Designing a minibinder against a DUF892 family protein from Micrococcaceae

The starting design was a minibinder of 69 residues, with two helices that lay against a mostly helical DUF892 family protein from Micrococcaceae. Its structures were all computed, and every effect on binding described here came from calculation rather than experiment.

Target sequence: MPHNTIDQMTLHRYLGEHLLGSESGLNHFKAAHHTWAGTAYADRFESLHRQVKDDQADLKRIMDRLGCRQRPLARLLAPVAKLAGHANPFNPLRMRKLAAAQVQLDVLTGLLNAKLRMWQTLLLMLPHDPRLDQALLQDLSHRAESQISQLKALSDETWPERFAPQEHENQEERRR

Starting binder sequence: SFFAWAAAHNKMMLRLLEAELRAQPDPDGPEARELRKSIKRTKFIIEPVEIANILYEADWNGDAGRRRQ

Predicted complex (target, then binder):
């Protein structure tokens, strides 16, 4: 096999896109935690937020090992990427009942799937770039799959609060 | 780009929030006030994200064209 023929500009742009998305994703998970604060689900959302934060740290480490530095303009735009994650309703009292809360969960699911695809795509490059760490990428892939499953469970457990208000009212009474 | 996706997402969220505000039985209630805060924040976010998309795409597209020999 030919040695590393991966287009570095394309790879660096691809990873830079995901790093920007991870800034927004962290704020989306923080918003979801606030949306569900005071419920039985709060700790599960906080756990996901911490896991995604750890995954971002690993992404930055991988990018550094690849010599992939965020372009100066992209670094200046990173606060805008974070700001894009603040748009969601995260007030805990009544916002859980809105269709927007389901869209919040759908967006988070999409972001986690995009991250999984990034790890899997890097795994395909493994024979071509010795700077990539197979064990780390496999672990990150499994972590992403677990996070997707956990978020699916959260979405499936909470759907009545948005679409079946009688079930939501019964759940609130049981928790008290 | 990510920014283009983020702009589209925030616009969809804005429409959902505005529809919910119109459906509120008490336009002066606490739910309506929280919805107005969310709507205002969402509107504030959209333009900077659209501008960021334009700048980001121009930076990458321009660099790609110049670096192509």
């Amino acid at each position: 096999m030919p040695h590393n023929t991966i287009d570095q500009m394309t790879l660096h742009r691809y990873l830079g896109e995901h790093l920007l998305g991870s800034e927004s994703g962290l704020n989306h998970f923080k918003a979801a935690h606030h949306t569900w604060a005071g419920t039985a689900y709060a700790d599960r959302f906080e756990s996901l937020h911490r896991q995604v934060k750890d995954d971002q740290a690993d992404l930055k480490r991988i990018m550094d090992r690849l010599g992939c530095r965020q372009r100066p303009l992209a670094r200046l735009l990173a606060p805008v990427a974070k700001l894009a994650g603040h748009a969601n309703p995260f007030n805990p009292l009544r916002m859980r009942k809105l269709a927007a809360a389901q869209v919040q969960l759908d967006v988070l699911t999409g972001l986690l799937n995009a991250k999984l695809r990034m790890w899997q795509t890097l795994l395909l490059m493994l024979p071509h770039d010795p700077r990539l760490d197979q064990a780390l990428l496999q672990d990150l892939s499994h972590r992403a799959e677990s996070q997707i499953s956990q978020l699916k469970a959260l979405s499936d457990e909470t759907w009545p609060e948005r679409f079946a208000p009688q079930e939501h009212e019964n759940q609130e009474e049981r928790r008290r | 780009s990510f920014f283009a996706w983020a702009a589209a997402h925030n616009k969809m969220m804005l429409r959902l929030l505005e529809a919910e505000l119109r459906a509120q039985p008490d336009p002066d209630g606490p739910e309506a006030r929280e919805l107005r805060k969310s709507i205002k924040r969402t509107k504030f976010i959209i333009e900077p994200v659209e501008i960021a998309n334009i700048l980001y795409e121009a930076d990458w597209n321009g660099d790609a064209g110049r670096r192509r020999q």

The binder's Phe2, Phe3, Ala52 and Tyr56 gathered around a greasy target patch formed by Leu20, Leu77, Val80 and Ala81. Its first helix ran along the target's Leu111, Val107 and Val103. Its second stretched from the target loop bearing Arg94 to the target's Met9, Arg13 and Arg71, meeting each arginine with acidic side chains. Each step edited the template, meaning the best design so far. Throughout, edited residues belong to the binder and their contact partners to the target.

Step 1 put isoleucine in place of Met13, which had rested on the target's Ala100 and Val103. Where this edit was made, predicted affinity was essentially preserved. Ile13 kept Val103 and traded Ala100 for Gln104, suggesting that a branched hydrophobic group served about as well as a flexible one. The template stayed as it was.

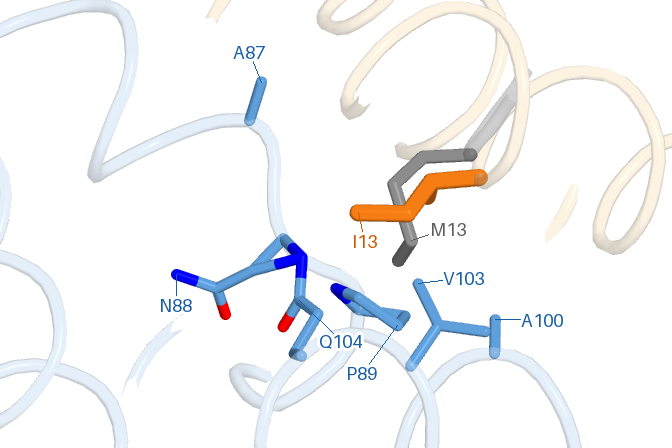
Isoleucine in place of Met13 near target Ala100, Val103 and Gln104, with the old side chain gray, the new one orange and target residues blue. Throughout, dashed lines are the polar contacts of just the one model drawn; the text goes by what most predictions agree on, which may be fewer bonds.

Step 2 put histidine in place of Ala52, which had sat against the target's Leu77 and Val80, and tyrosine in place of Glu57, which had formed a salt bridge with Arg13. The pair probably impaired binding severely and was dropped. The variant could not be placed on the target with confidence, so its contacts were unknown. Crowding at position 52 and the loss of a charge pair were both plausible causes.

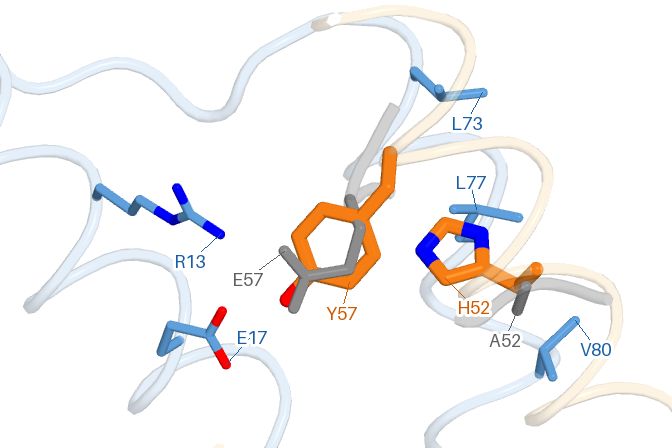
Histidine in place of Ala52 and tyrosine in place of Glu57, laid onto the template's pose near target Arg13, Leu77 and Val80.

Step 3 put tyrosine in place of both Met13, on the target's Ala100 and Val103, and Glu20, on Leu98. Bearing these substitutions, the binder was predicted to bind with about unchanged strength, and the template was retained. Tyr13 lay against Asn88 and Ala100, and Tyr20 against Ala99. The rings may have just offset contacts lost nearby, including that of the binder's Trp5 with target Val107.

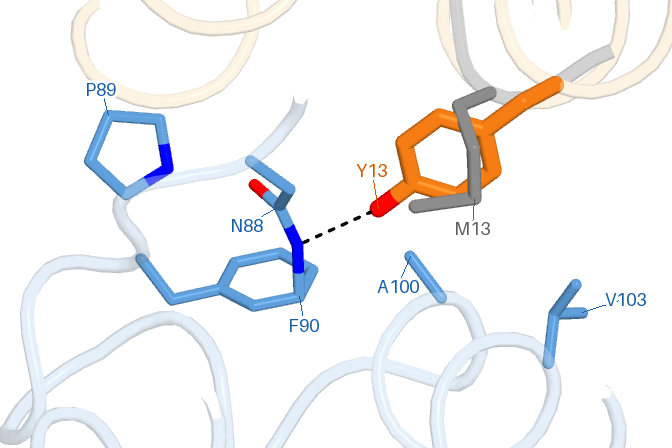
Tyrosine in place of Met13, with target Asn88, Ala100 and Val103.

Step 4 put valine in place of Asp63, which had leaned on the target's Arg71 and formed a salt bridge with it. The computed consequence was strengthened binding, and this variant became the template. Val63 touched Met9 as well as Arg71, and the binder's Asp59 now packed against that arginine too. With Asp59 already supplying a negative charge, a nonpolar group covering the methionine was apparently worth more than another exposed salt bridge.

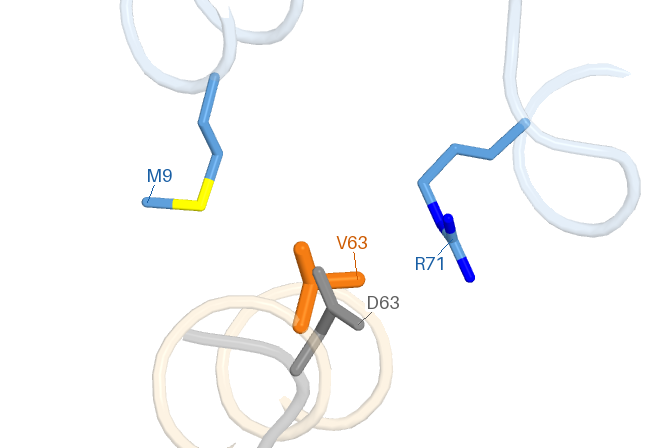
Valine in place of Asp63, with target Met9 and Arg71.

Step 5 put threonine in place of Val49, which had packed against the target's Val80. With this edit, modelled affinity held about level, and the template did not change. Thr49 only grazed Val80 and Ala84. Threonine has nearly the shape of valine, and the contact it loosened seemed to contribute little.

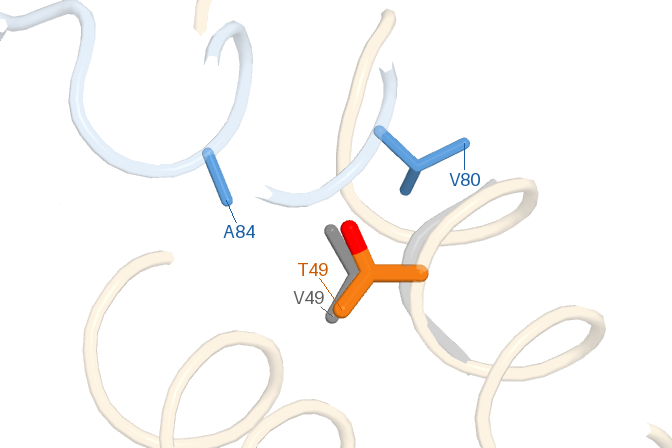
Threonine in place of Val49, with target Val80 and Ala84.

Step 6 put leucine in place of Phe2, histidine in place of Asn10 and serine in place of Ala64. Phe2 had covered the target's Leu20, Gly21, Ser24 and Ala81, Asn10 had hydrogen-bonded to the Ala84 backbone, and Ala64 had brushed Met9. Together the edits probably impaired binding greatly, and they were discarded. Leu2 kept a backbone hydrogen bond to Glu17 but packed only on Glu17 and Gly21. His10 preserved the bond to Ala84, and Ser64 remained peripheral. Losing the broad aromatic face was the likeliest cause, though it was not tested alone.

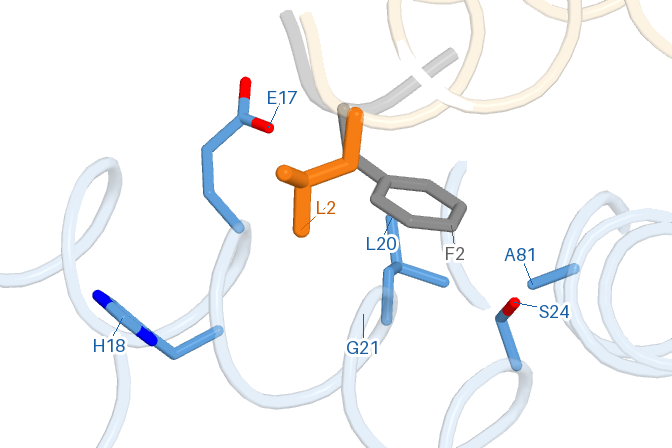
Leucine in place of Phe2, with target Glu17, Leu20, Gly21, Ser24 and Ala81.

Step 7 put methionine in place of Leu16, phenylalanine in place of Leu55 and isoleucine in place of Tyr56. Leu16 had touched the target's Val103, Leu55 had skimmed Leu73 and Leu77, and Tyr56 had packed on Glu17, Leu20 and Ala74 while hydrogen-bonding to Glu17. Carrying all three, the binder was expected to bind less strongly, so none was kept. Met16 added Ala99 and Phe55 hardly reached Leu73. Ile56 met Ala74 and Leu77 but lost Glu17 and Leu20, so the missing tyrosine ring and hydroxyl may explain the decline.

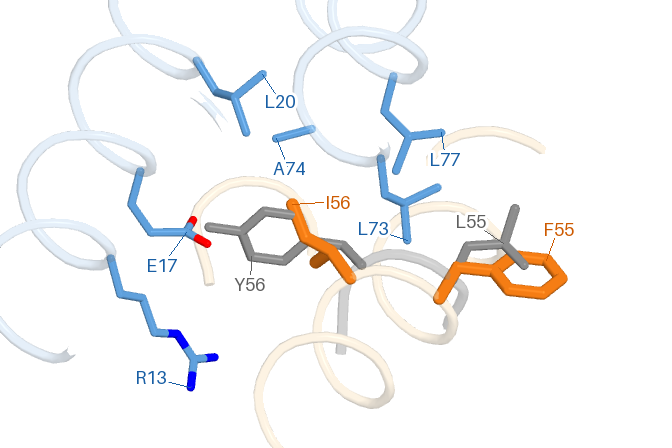
Isoleucine in place of Tyr56 and phenylalanine in place of Leu55, with target Glu17, Leu20, Leu73, Ala74 and Leu77.

Step 8 put tryptophan in place of His9, which had touched the target's Val107, and valine in place of Pro48, which had scarcely reached Val80. The predicted result was strengthened binding, and both edits entered the template. Trp9 spanned His28, Ala84 and Val107 and hydrogen-bonded to the Ala84 backbone, while Val48 settled onto Val80. The larger ring probably filled spare room, and removing a proline may have steadied the second helix, but their shares could not be separated.

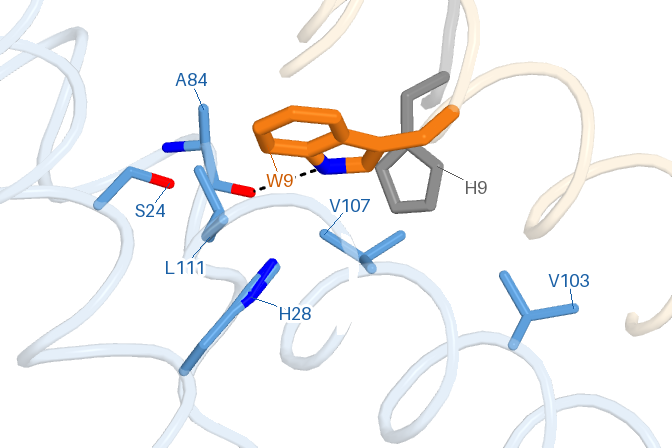
Tryptophan in place of His9, with target His28, Ala84 and Val107.

Step 9 put lysine in place of Glu31, arginine in place of Glu34 and serine in place of Asp59. The glutamates had rested on the target's Arg94 and Phe90 respectively, and Asp59 had touched Leu73 and paired with Arg71. Where these edits were made, computed affinity fell steeply, and the template stood. All three new side chains made only glancing contact. Removing acids and adding positive charge near target arginines probably replaced attraction with repulsion.

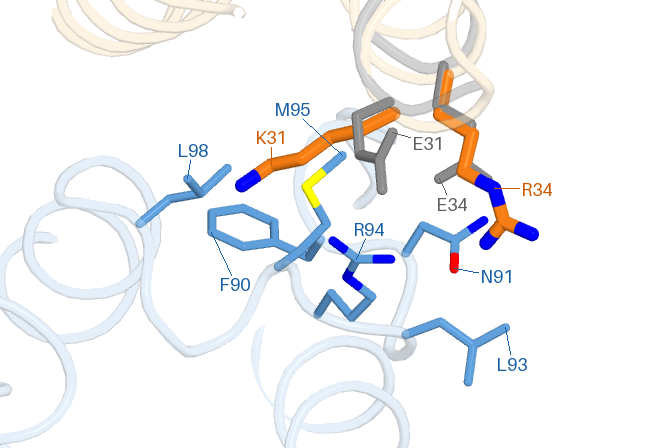
Lysine in place of Glu31 and arginine in place of Glu34, with target Phe90, Asn91 and Arg94.

Step 10 put leucine in place of Met12, glutamate in place of Ile45 and glutamine in place of Glu57. Met12 had packed on the target's Val103, Ile45 on Leu83 and His86, and Glu57 had formed a salt bridge with Arg13. The combination probably did great harm to binding and was set aside. Leu12 nearly lost Val103, Glu45 brought a charge against the hydrophobic Leu83, and Gln57 held Arg13 by a hydrogen bond alone. The binder's Met13 also lost its packing, and Asn10 its hydrogen bond. Any of these changes could have contributed.

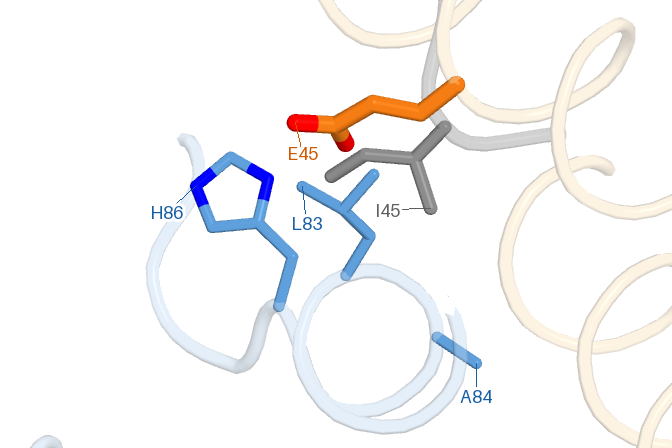
Glutamate in place of Ile45, with target Leu83, Ala84 and His86.

Step 11 put aspartate in place of Glu20, leucine in place of Ile45 and phenylalanine in place of Val49. Glu20 had touched the target's Leu98, Ile45 had lain on Leu83 and His86, and Val49 now only skirted Val80 and Ala84. With these substitutions, the binder was predicted to bind far less strongly, and they were not adopted. Asp20 lost Leu98, Leu45 kept only Leu83, and Phe49 pressed on Val80, Leu83 and Ala84. The ring may have wedged the first helix away, since the binder's Trp5, Asn10 and Met12 all lost contacts.

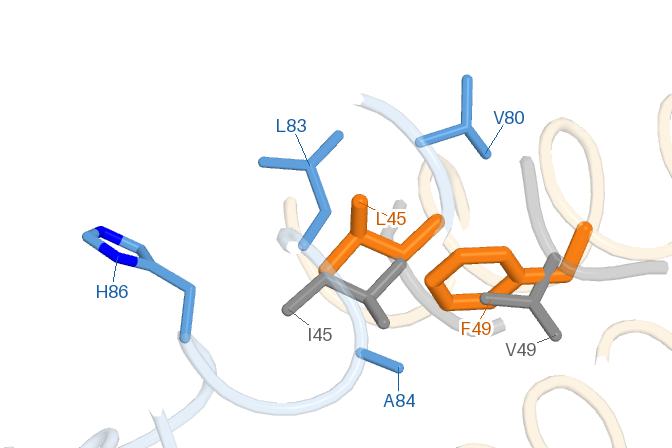
Phenylalanine in place of Val49 and leucine in place of Ile45, with target Val80, Leu83, Ala84 and His86.

Step 12 put glutamine in place of Ala6, which had been in faint contact with the target's Ala84. The modelled consequence was weakened binding, leaving the template unchanged. Gln6 packed on Ala84 and hydrogen-bonded to Ser24, gains that did not explain the result. Fitting a longer polar side chain there may have cost more than it returned.

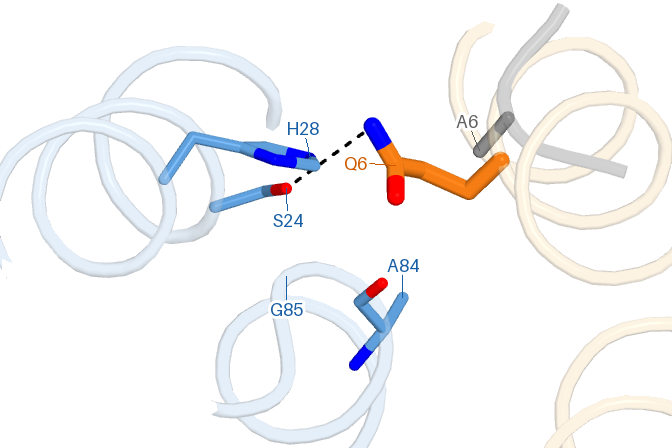
Glutamine in place of Ala6, with target Ser24 and Ala84.

Step 13 put valine in place of Leu16, aspartate in place of Leu35 and methionine in place of Arg41. Leu16 had packed on the target's Ala99 and Val103, Leu35 had had no steady partner, and Arg41 had hydrogen-bonded to the Ala87 backbone. With this set, predicted affinity climbed, and the variant became the template. Val16 added Ala100, Asp35 formed a salt bridge with Arg94, and Met41 merely brushed His86. Better charge matching and a snugger fit at position 16 were both plausible reasons, though no edit was isolated.

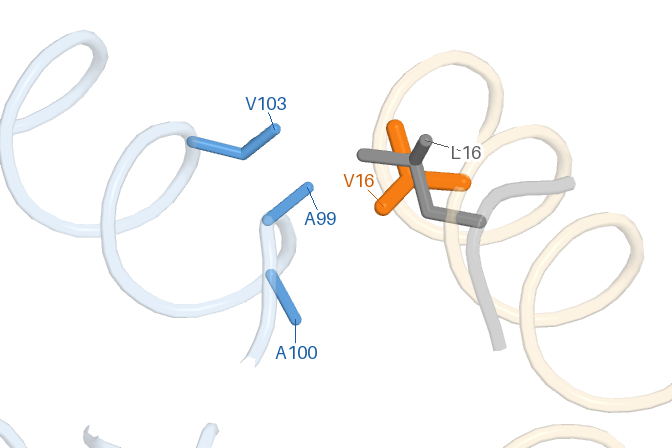
Valine in place of Leu16, with target Ala99, Ala100 and Val103.

Step 14 put valine in place of Met13, glycine in place of Trp60 and aspartate in place of Val63. Met13 had touched the target's Ala100 and Val103, Trp60 had covered Met9, Arg13 and Arg71, and Val63 had adjoined Met9 and Arg71. These edits probably impaired binding sharply and were left behind. Val13 kept only Val103, and Gly60 hardly touched Arg13. Asp63 regained its salt bridge to Arg71, while the binder's Glu57 lost its own to Arg13. Stripping the cover from target Met9 was a likely cause, and glycine may also have loosened the helix.

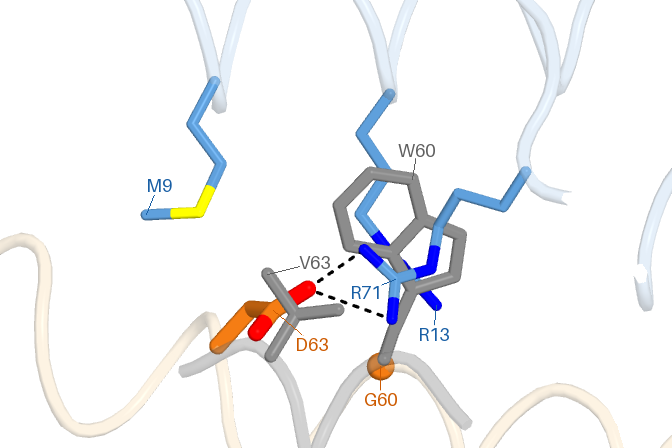
Glycine in place of Trp60 and aspartate in place of Val63, with target Met9, Arg13 and Arg71.

Step 15 put tyrosine in place of Phe3, which had nestled among the target's Leu20, Leu77, Val80 and Ala81, and glutamate in place of Gln24, which had just reached Arg94. Bearing both, the binder was expected to bind less strongly, and the template was kept. Tyr3 retained its packing and hydrogen-bonded to the Leu77 backbone, and Glu24 formed a salt bridge with Arg94. These additions did not account for the loss, although burying a hydroxyl in a greasy patch may have been costly, and the binder's Tyr56 lost touch with target Leu77.

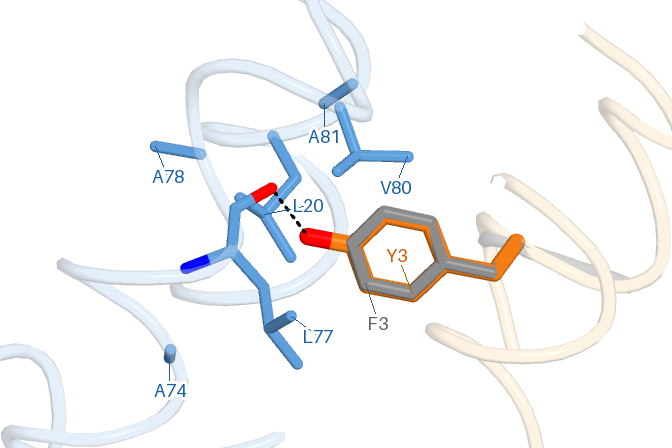
Tyrosine in place of Phe3, with target Leu20, Leu77, Val80 and Ala81.

Step 16 put tyrosine in place of Asn10, which had hydrogen-bonded to the backbone of target Ala84, and tryptophan in place of Glu31, which had packed on Arg94 and made a backbone hydrogen bond to it. The computed effect was weakened binding, and neither edit was carried forward. Tyr10 packed on Ala84 and bonded to the backbones of Ala84 and His86, while Trp31 kept the packing but lost the hydrogen bond. Giving up that bond and an acid beside Arg94 perhaps outweighed the tyrosine's gains.

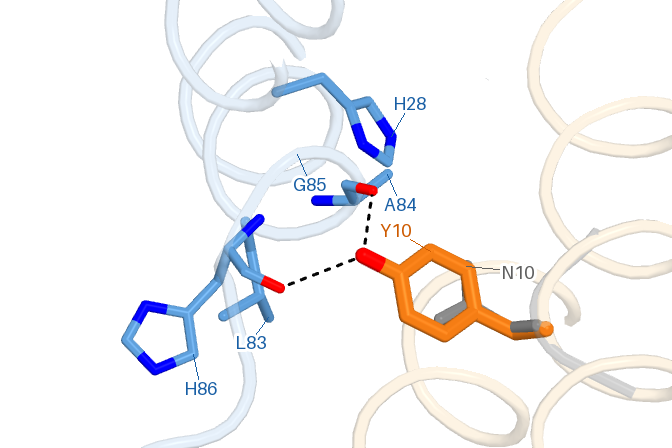
Tyrosine in place of Asn10, with target Ala84, Gly85 and His86.

The best design came from step 13 and differed from the start by Trp9, Val16, Asp35, Met41, Val48 and Val63. It had a confidently modelled interface and was predicted to bind far more strongly than the starting design.

Final binder sequence: SFFAWAAAWNKMMLRVLEAELRAQPDPDGPEAREDRKSIKMTKFIIEVVEIANILYEADWNGVAGRRRQ

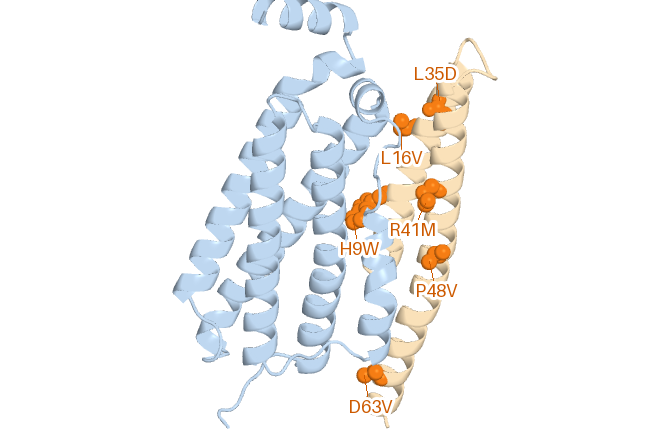
The final complex, with the target pale blue, the binder pale orange and side chains that differ from the start as orange spheres.

The predictions favored a binder that covered this target's hydrophobic patches with well-fitted side chains, although many positions were judged only in combination. The interface rested on aromatics: Phe2 and Phe3 around target Leu20 and Ala81, Trp9 on His28 and Val107, Tyr56 with its hydroxyl on Glu17, and Trp60 over Met9, Arg13 and Arg71. Compact nonpolar residues suited binder positions 16, 45, 48, 52 and 63, and alanine was preferred to glutamine at 6. Acids at binder positions 31, 34 and 35 complemented target Arg94, as Glu57 did Arg13 and Asp59 did Arg71. Position 13 tolerated isoleucine, and position 49 threonine.

The predictions argued against shrinking the aromatics at 2, 56 and 60, adding bulk at 49 or 52, bringing polar groups to 3 or 45, and placing positive charge near target Arg94. An extra hydrogen bond or salt bridge did not reliably help, and beside target Met9 a nonpolar contact was favored over a second charge pair with Arg71.